# Editing a nanobody against ParE

The target was the plasmid stabilization system protein ParE from Mucilaginibacter.

Target sequence: MIYEVIFRLKAEKDLEDIQDYYNKTLPILTDKFFLEFFGTMKFVEREPQLFQIRYQSIRIAPLYQFPYGIHYKEAKNKIIVYRVLHTKRYFK

Starting nanobody: EVQLVESGGGLVQAGGSLRLSCAASGFKYKPLLFYWYRQAPGKEREWVAAISSYGTTIYADSVKGRFTISRDNSKNTVYLQMNSLKPEDTAVYYCNVFARVKKRGFRNYWGQGTQVTVSS

The predicted pose of the binder on its target:
């Protein structure tokens, strides 16, 4: 079964901010971040319940090479991405 | 408006080669990632290859060593060179882009696909 991935507005803004941040720092990191982000989303789509629930039915899929996590919820055949946050900003 | 147009599909004998193209237009921002996906009859769509804006590539295990993804940023076009084709490579091949378009954040855009048929 293929999950539909939906980004909430705050998650889209998080991704925009991350892109802008790494482009100013070192643009190759932007490429590496989004390649890993995409790969991590593929894991979430295949096994949406793999990562533990951390708060309010939200699960966090951490990236390996970058200090970010994908905050998401699974609902029927959808994956809803709420935030993509730096690890120091998780439980705000 | 954003458009993705695949081309280069066709009928080829096993062991043969094809080169697919995906022309992208209408993007306000340079696409971050280009993908090739494929869907065989009666199967779910599966990822094949990806290339980043700086040329970093990754491949599905089933195509490593046989397929090569590349891009021409001046033409905003991505290619998939498919060598040593097998009947199981028969599918509709889709171009997909994950890009920042308009002020509404990131979107996945899909082309209409191009048919590849590999005869034994």
């Amino acid at each position: 079964m293929i999950y539909e991935v939906i980004f909430r507005l705050k998650a889209e803004k998080d991704l925009e901010d991350i892109q802008d941040y790494y482009n100013k720092t070192l643009p190759i990191l932007t490429d590496k971040f989004f390649l890993e982000f995409f790969g991590t989303m593929k894991f979430v789509e295949r096994e949406p319940q793999l990562f533990q629930i951390r708060y309010q039915s939200i699960r966090i899929a951490p990236l390996y090479q970058f200090p970010y996590g994908i905050h998401y919820k699974e609902a029927k055949n959808k994956i809803i991405v709420y935030r993509v946050l730096h690890t120091k900003r998780y439980f705000k | 408006e954003v458009q993705l147009v695949e081309s280069g599909g066709g009928l080829v004998q096993a062991g043969g080669s094809l080169r697919l193209s995906c022309a992208a237009s209408g993007f306000k921002y340079k696409p971050l990632l280009f993908y090739w996906y494929r869907q065989a009859p009666g199967k779910e769509r599966e990822w094949v290859a990806a290339i980043s804006s700086y040329g970093t590539t990754i491949y599905a295990d089933s195509v490593k060593g046989r397929f090569t993804i590349s891009r021409d940023n001046s033409k905003n076009t991505v290619y998939l060179q498919m060598n040593s084709l097998k009947p199981e490579d028969t599918a509709v091949y889709y171009c997909n882009v994950f890009a920042r378009v308009k002020k509404r954040g990131f979107r996945n855009y899909w082309g209409q696909g191009t048919q590849v048929t590999v005869s034994s």

All structures and binding changes described here were computed rather than measured.

## CDR2 and the target's Asp31 and Leu35

The first mutant carried Ser52→Gly in the nanobody's second binding loop, CDR2. The starting design had no reliable placement on ParE, so Ser52 had no contacts to assign. The edit appeared to improve predicted binding, and this mutant became the current lead. Gly52 just grazed the target's Asp31. Lacking a side chain, glycine may have let the loop approach more closely or bend more freely.

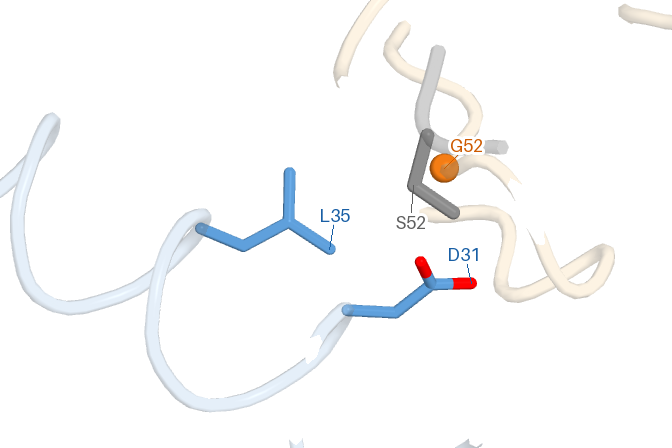
Ser52→Gly with the target's Asp31 and Leu35; close-ups show old side chains in gray, new ones in orange and target residues in blue. Only one of the repeated predictions is pictured each time, with dashes for its possible hydrogen bonds; some don't hold up in repeat predictions, and the text doesn't count them.

Next came Ser53→Leu, at a residue whose backbone hydrogen-bonded to the target's Asp31. The change greatly helped predicted binding and was kept. Leu53 made the same bond, while in CDR3, Phe98 gained packing against the target's Phe34 and Phe106 against its Glu16. Since leucine added no contact itself, it probably acted indirectly, by changing how the nanobody sat.

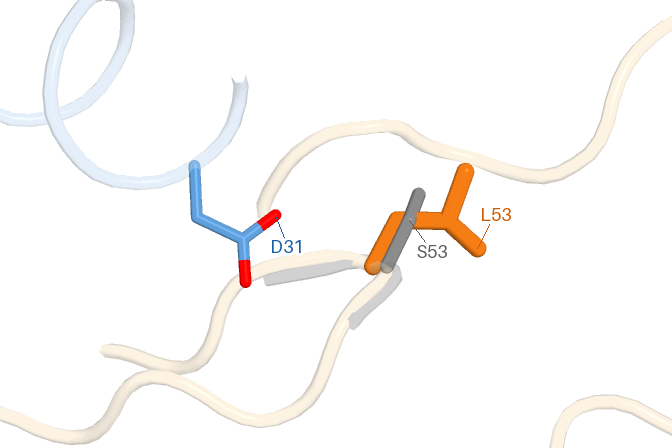
Ser53→Leu with the target's Asp31.

Ile58→Leu altered a residue that brushed the target's Leu35. With this edit, ParE was expected to be held about equally tightly, so the current lead stayed. Leu58 rested more fully on Leu35, but either hydrophobic shape seemed adequate.

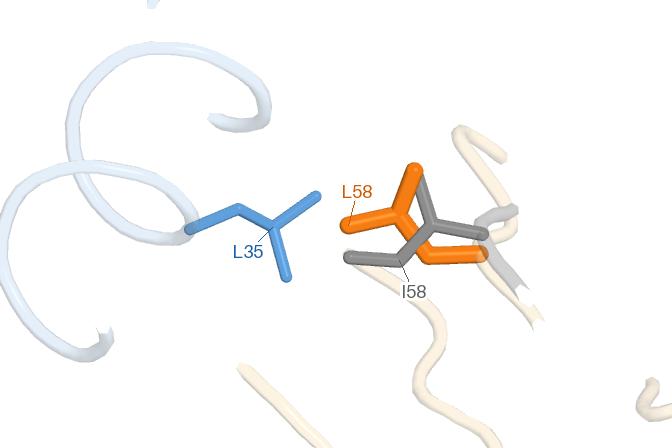
Ile58→Leu with the target's Leu35.

## CDR3 and the target's Glu12 and Phe38

Arg107→Asn replaced an arginine that formed a salt bridge, a pairing of opposite charges, with the target's Glu12. The edit appeared to impair modelled binding and was dropped. Asn107 made no lasting contact, probably because it was both uncharged and too short to reach the glutamate.

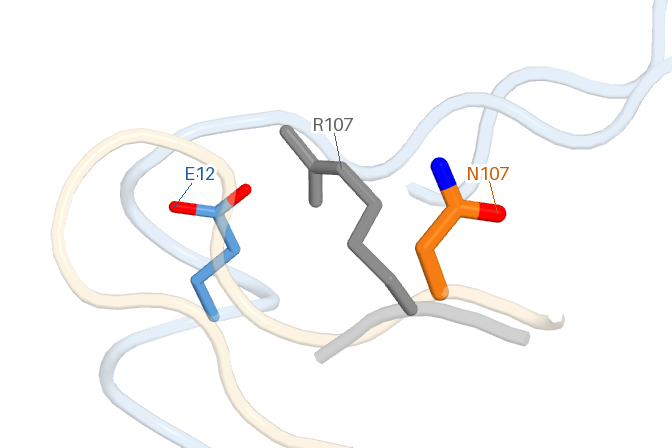
Arg107→Asn with the target's Glu12.

Asn108→Thr changed the neighboring residue, which lay against the target's Phe38. The change was roughly neutral for predicted binding, and the current lead retained asparagine. Thr108 only skimmed the ring, suggesting that asparagine's packing had contributed little.

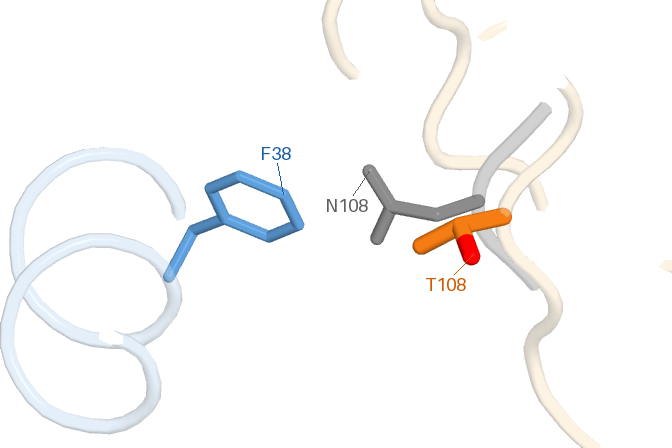
Asn108→Thr with the target's Phe38.

## Position 52 in CDR2

Gly52→Tyr put a large aromatic side chain where glycine had lightly met the target's Asp31. The prediction was that ParE would be held far more weakly, and the edit was discarded. The nanobody no longer had a dependable placement, perhaps because the ring had no room beside the target's helix.

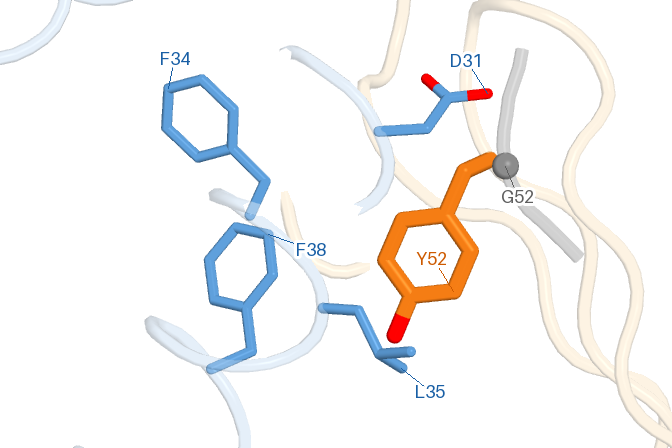
Gly52→Tyr with the target's Asp31, Phe34, Leu35 and Phe38.

Gly52→Asn placed a smaller, polar side chain at the same spot beside Asp31. It appeared to impair predicted binding severely, so glycine stayed. Again no clear binding arrangement emerged. With serine, asparagine and tyrosine all behind glycine, the position seemed to need either minimal bulk or a backbone shape that glycine adopts most easily.

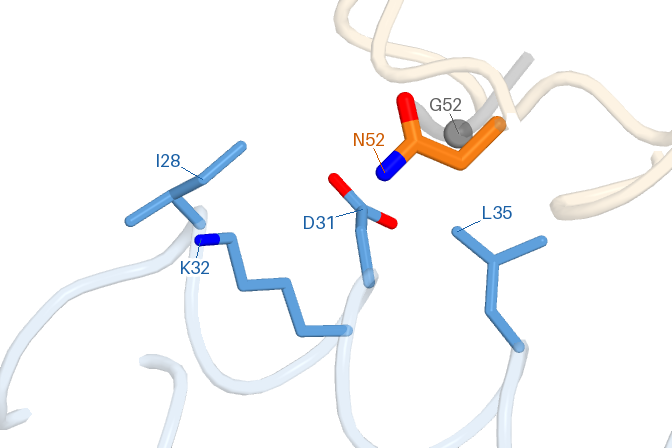
Gly52→Asn with the target's Ile28, Asp31, Lys32 and Leu35.

## The target's helix from Glu12 to Asp20

Arg100→Ala shortened a CDR3 residue that lay along the target's Glu16, formed salt bridges with Glu16 and Asp20, and hydrogen-bonded to Gln19. The change hurt predicted binding and was not kept. Ala100 had no stable contact, and packing was also lost at the nanobody's Phe98, Phe106 and Asn108. A long, positive side chain on this acidic helix probably steadied the wider loop.

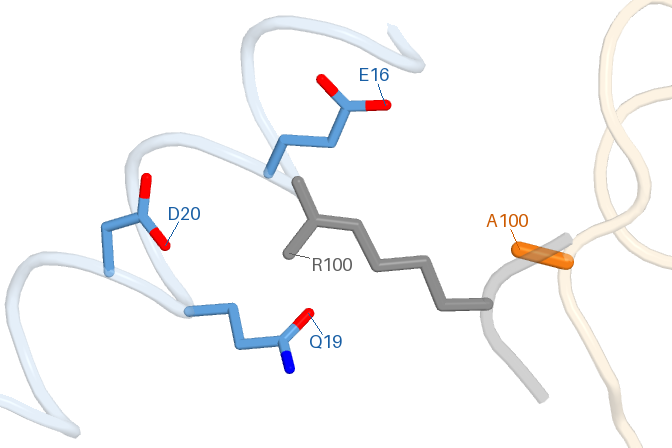
Arg100→Ala with the target's Glu16, Gln19 and Asp20.

Phe106→Ile replaced a ring nestled against the target's Leu15, Glu16, Gln19 and Phe34. ParE was expected to be held more weakly, so the current lead stood. Ile106 lay against the target's Phe7 and Phe38 instead, and the nanobody shifted, gaining contacts with Lys42 while its Arg100 lost the bond to Gln19. A branched side chain apparently could not substitute for the flat ring.

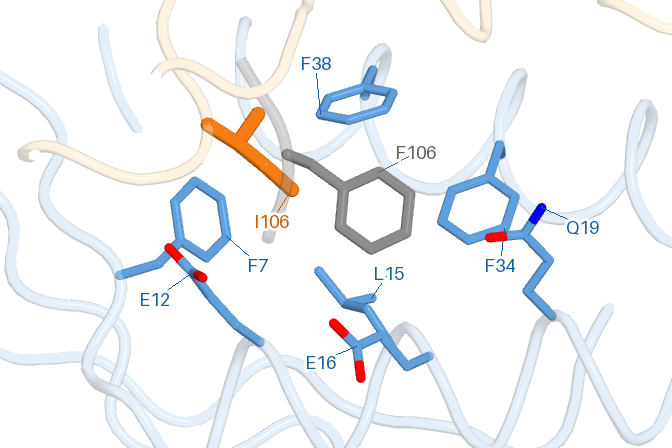
Phe106→Ile with the target's Phe7, Glu12, Leu15, Glu16, Gln19, Phe34 and Phe38.

Gly52→Asn/Arg107→Leu changed both the glycine beside the target's Asp31 and the arginine paired with its Glu12. Together they appeared to impair computed binding greatly, and neither was kept. No trustworthy placement remained. Asn52 alone had already had that effect, so leucine's share could not be judged.

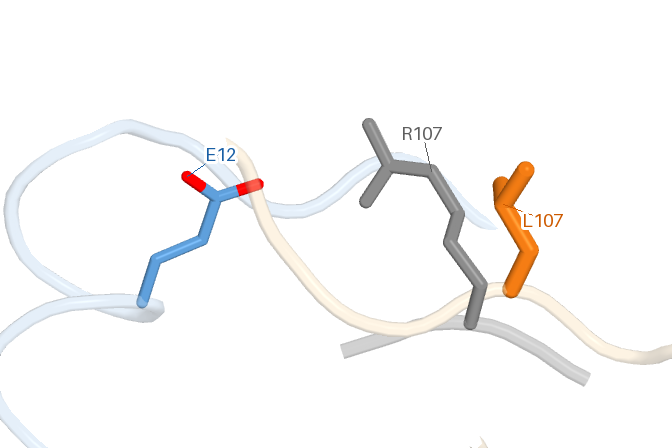
Arg107→Leu with the target's Glu12, the mutant superimposed on the earlier design's pose.

## CDR3 around the target's Phe38

Asn108→Glu introduced a negative charge at the residue resting on the target's Phe38. The change helped predicted binding and entered the current lead. Glu108 still lay on Phe38 and added a salt bridge to the target's Lys42. That attraction likely outweighed the nearby negative charge of the target's Glu45 and the loss of packing between the nanobody's Tyr54 and the target's Ile28.

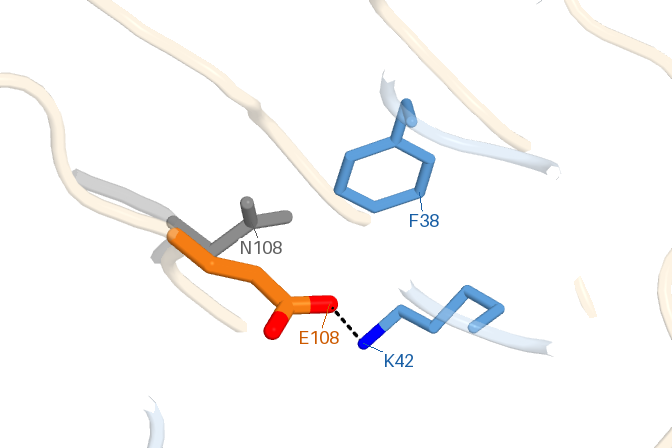
Asn108→Glu with the target's Phe38 and Lys42.

Phe98→His altered a ring that pressed against the target's Phe34, Phe37 and Phe38. With histidine, the modelled grip on ParE was weaker, so phenylalanine stayed. His98 reached only Phe38, and the nanobody's Tyr35 lost its packing against the target's Leu35 and Phe38. The smaller, more polar ring was probably a poor match for this oily aromatic cluster.

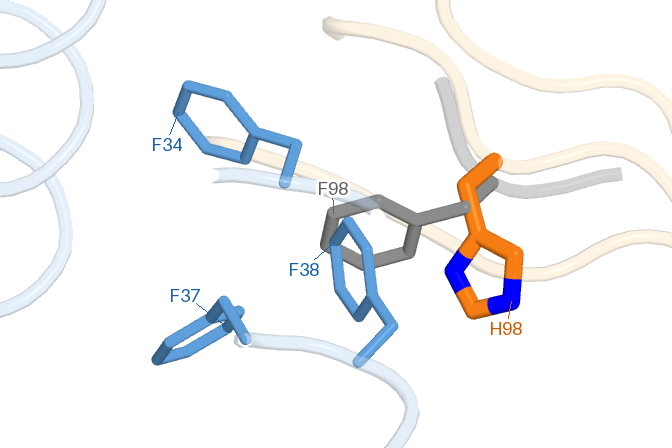
Phe98→His with the target's Phe34, Phe37 and Phe38.

## The middle of CDR3 and its flanks

Lys102→Pro/Arg104→Val removed two positive charges. Lys102 had no persistent contact, whereas Arg104 lay against the target's Glu16 and made a backbone hydrogen bond to it. The pair appeared to improve predicted binding, and both were carried forward. Pro102 had no regular partner and Val104 only grazed the target's Glu12, but the nanobody's Leu32 gained packing on Gln19, and its Phe106 a backbone hydrogen bond to Glu12. Proline and valine restrict backbone motion and may have favored a useful loop shape, though neither could be credited alone.

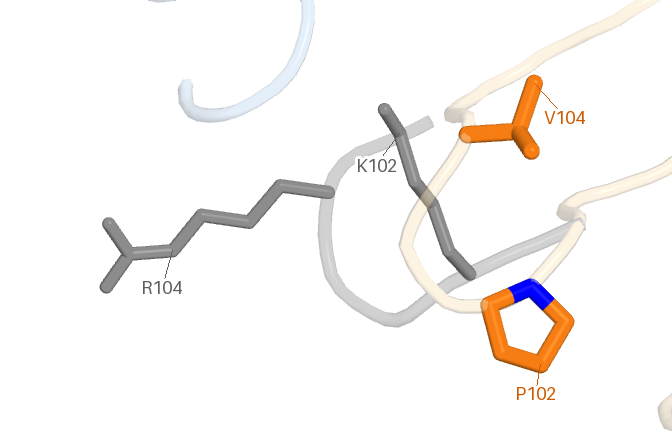
Lys102→Pro/Arg104→Val, with the previous nanobody superimposed on the new pose and no target residue near enough to draw.

Glu108→Tyr replaced the glutamate that touched the target's Phe38 and paired with Lys42, near Glu45. ParE was predicted to be held much more weakly, and the edit was rejected. Tyr108 kept the Phe38 contact but lost the salt bridge, and the nanobody's Arg100 parted from the target's Asp20. Every residue tried here touched Phe38 to some degree, so charge probably set glutamate apart, while tyrosine's bulk may also have disturbed the loop.

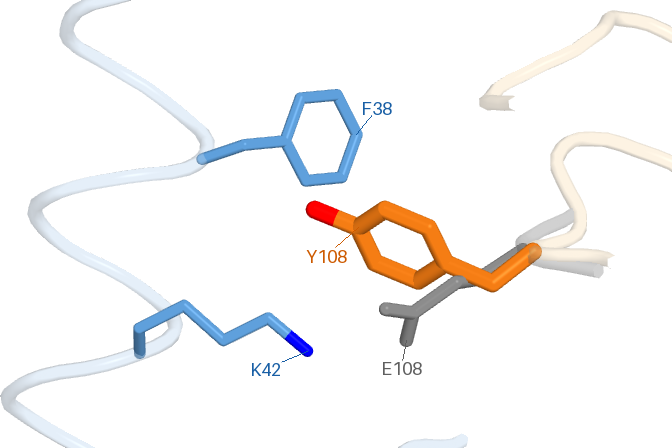
Glu108→Tyr with the target's Phe38 and Lys42.

Phe106→Thr changed a residue that now packed against the target's Leu15, Glu16 and Phe34, with its backbone bonded to Glu12. The edit appeared to impair modelled binding sharply and was dropped. Thr106 kept the backbone bond and added a hydrogen bond to Glu12, but, like isoleucine, lay against the target's Phe7 and Phe38. The extra polar contact apparently could not repay vacating the ring's site.

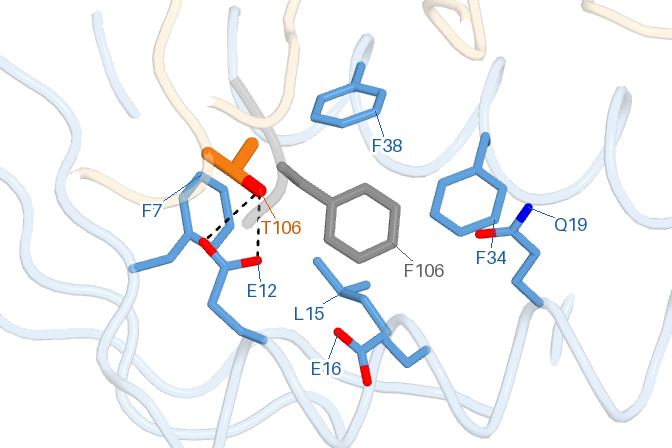
Phe106→Thr with the target's Phe7, Glu12, Leu15, Glu16, Gln19, Phe34 and Phe38.

Arg100→Lys exchanged one positive side chain for another where arginine engaged the target's Glu16, Gln19 and Asp20. The change was about neutral for predicted binding, and the current lead kept arginine. Lys100 retained only the packing and salt bridge with Glu16. Set beside the alanine mutant, this suggested that reaching Glu16 with a positive charge mattered most.

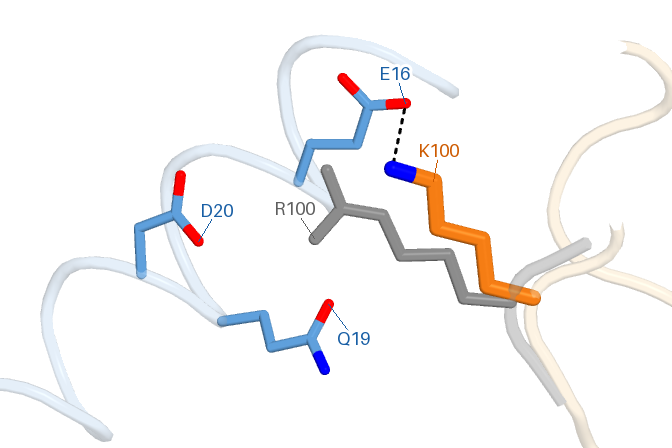
Arg100→Lys with the target's Glu16, Gln19 and Asp20.

Arg107→Glu reversed the charge paired with the target's Glu12. The expected hold on ParE was far weaker, so arginine remained. Glu107 found no steady partner, and the nanobody's Tyr35 and Phe98 lost hydrophobic contacts, although other contacts formed. Repulsion from Glu12 may explain why reversing the charge seemed costlier than removing it with asparagine.

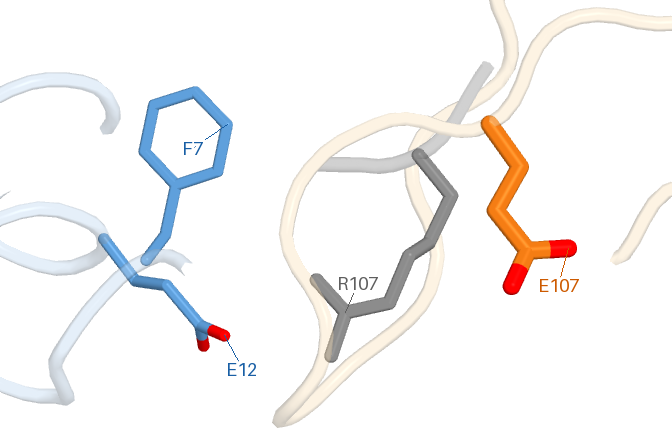
Arg107→Glu with the target's Phe7 and Glu12.

## The target's helix from Thr30 to Lys42

Leu32→His changed a CDR1 residue lying against the target's Gln19 and Phe34. It appeared to impair predicted binding heavily and was not adopted. His32 touched the target's Thr30 and Phe34 and hydrogen-bonded to Asp31, but the nanobody's Tyr35 lost its packing on Leu35 and Phe38, and its Phe98 left Phe34. The polar ring may have gained its bond at the expense of the surrounding hydrophobic fit.

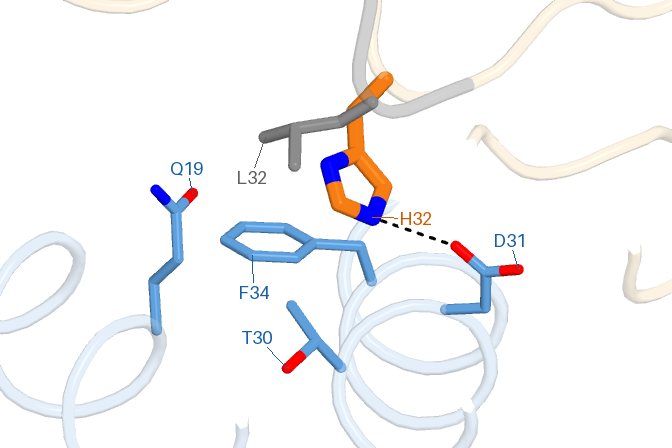
Leu32→His with the target's Gln19, Thr30, Asp31 and Phe34.

Gly52→Ser/Glu108→Asn restored two starting residues, replacing the glycine near the target's Asp31 and the glutamate on its Phe38 and Lys42. The change greatly hurt predicted binding, and the current lead stood. Ser52 pressed on the target's Asp31 and Leu35, while Asn108 kept Phe38 but lacked the salt bridge. Given the earlier single edits, both probably contributed, in unknown proportions.

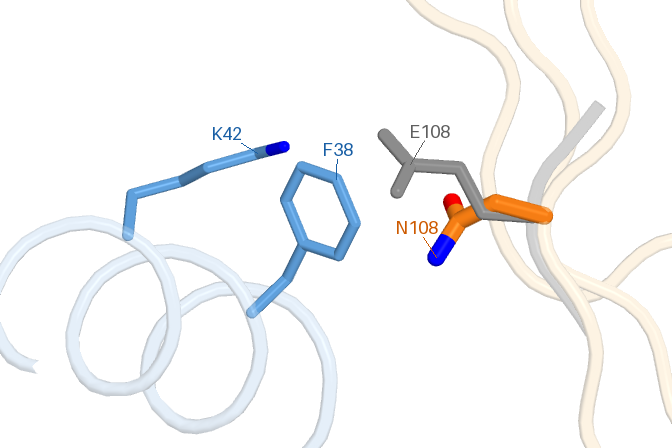
Glu108→Asn with the target's Phe38 and Lys42.

## The whole interface

The best design overall carried Ser52→Gly/Ser53→Leu/Lys102→Pro/Arg104→Val/Asn108→Glu. Its predicted binding was far better than that of the start, and its interface was modelled with confidence.

Final nanobody: EVQLVESGGGLVQAGGSLRLSCAASGFKYKPLLFYWYRQAPGKEREWVAAIGLYGTTIYADSVKGRFTISRDNSKNTVYLQMNSLKPEDTAVYYCNVFARVPKVGFREYWGQGTQVTVSS

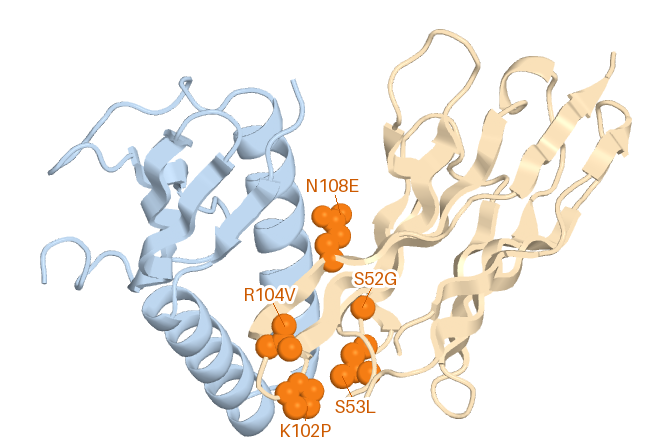
The final complex, with ParE in pale blue, the nanobody in pale orange and the side chains that differ from the start as orange spheres.

The predictions favored a hydrophobic center, with the nanobody's Leu32, Leu33, Tyr35, Phe98 and Phe106 covering the target's Leu15, Phe34, Leu35, Phe37 and Phe38. Leucine was preferred at 32 and phenylalanine at 98 and 106. Around that center they favored complementary charges: arginine or lysine at 100 for the target's Glu16, arginine at 107 for its Glu12, and glutamate at 108 for its Lys42.

In CDR2, whose backbone bonded to the target's Asp31, they favored glycine at 52 and leucine at 53, with either isoleucine or leucine at 58. In CDR3, Pro102 and Val104 were favored as a pair despite little direct contact. The predictions argued against adding a side chain at 52, putting histidine at 32 or 98, shrinking the ring at 106, or removing or reversing the matched charges, even when new contacts formed in exchange.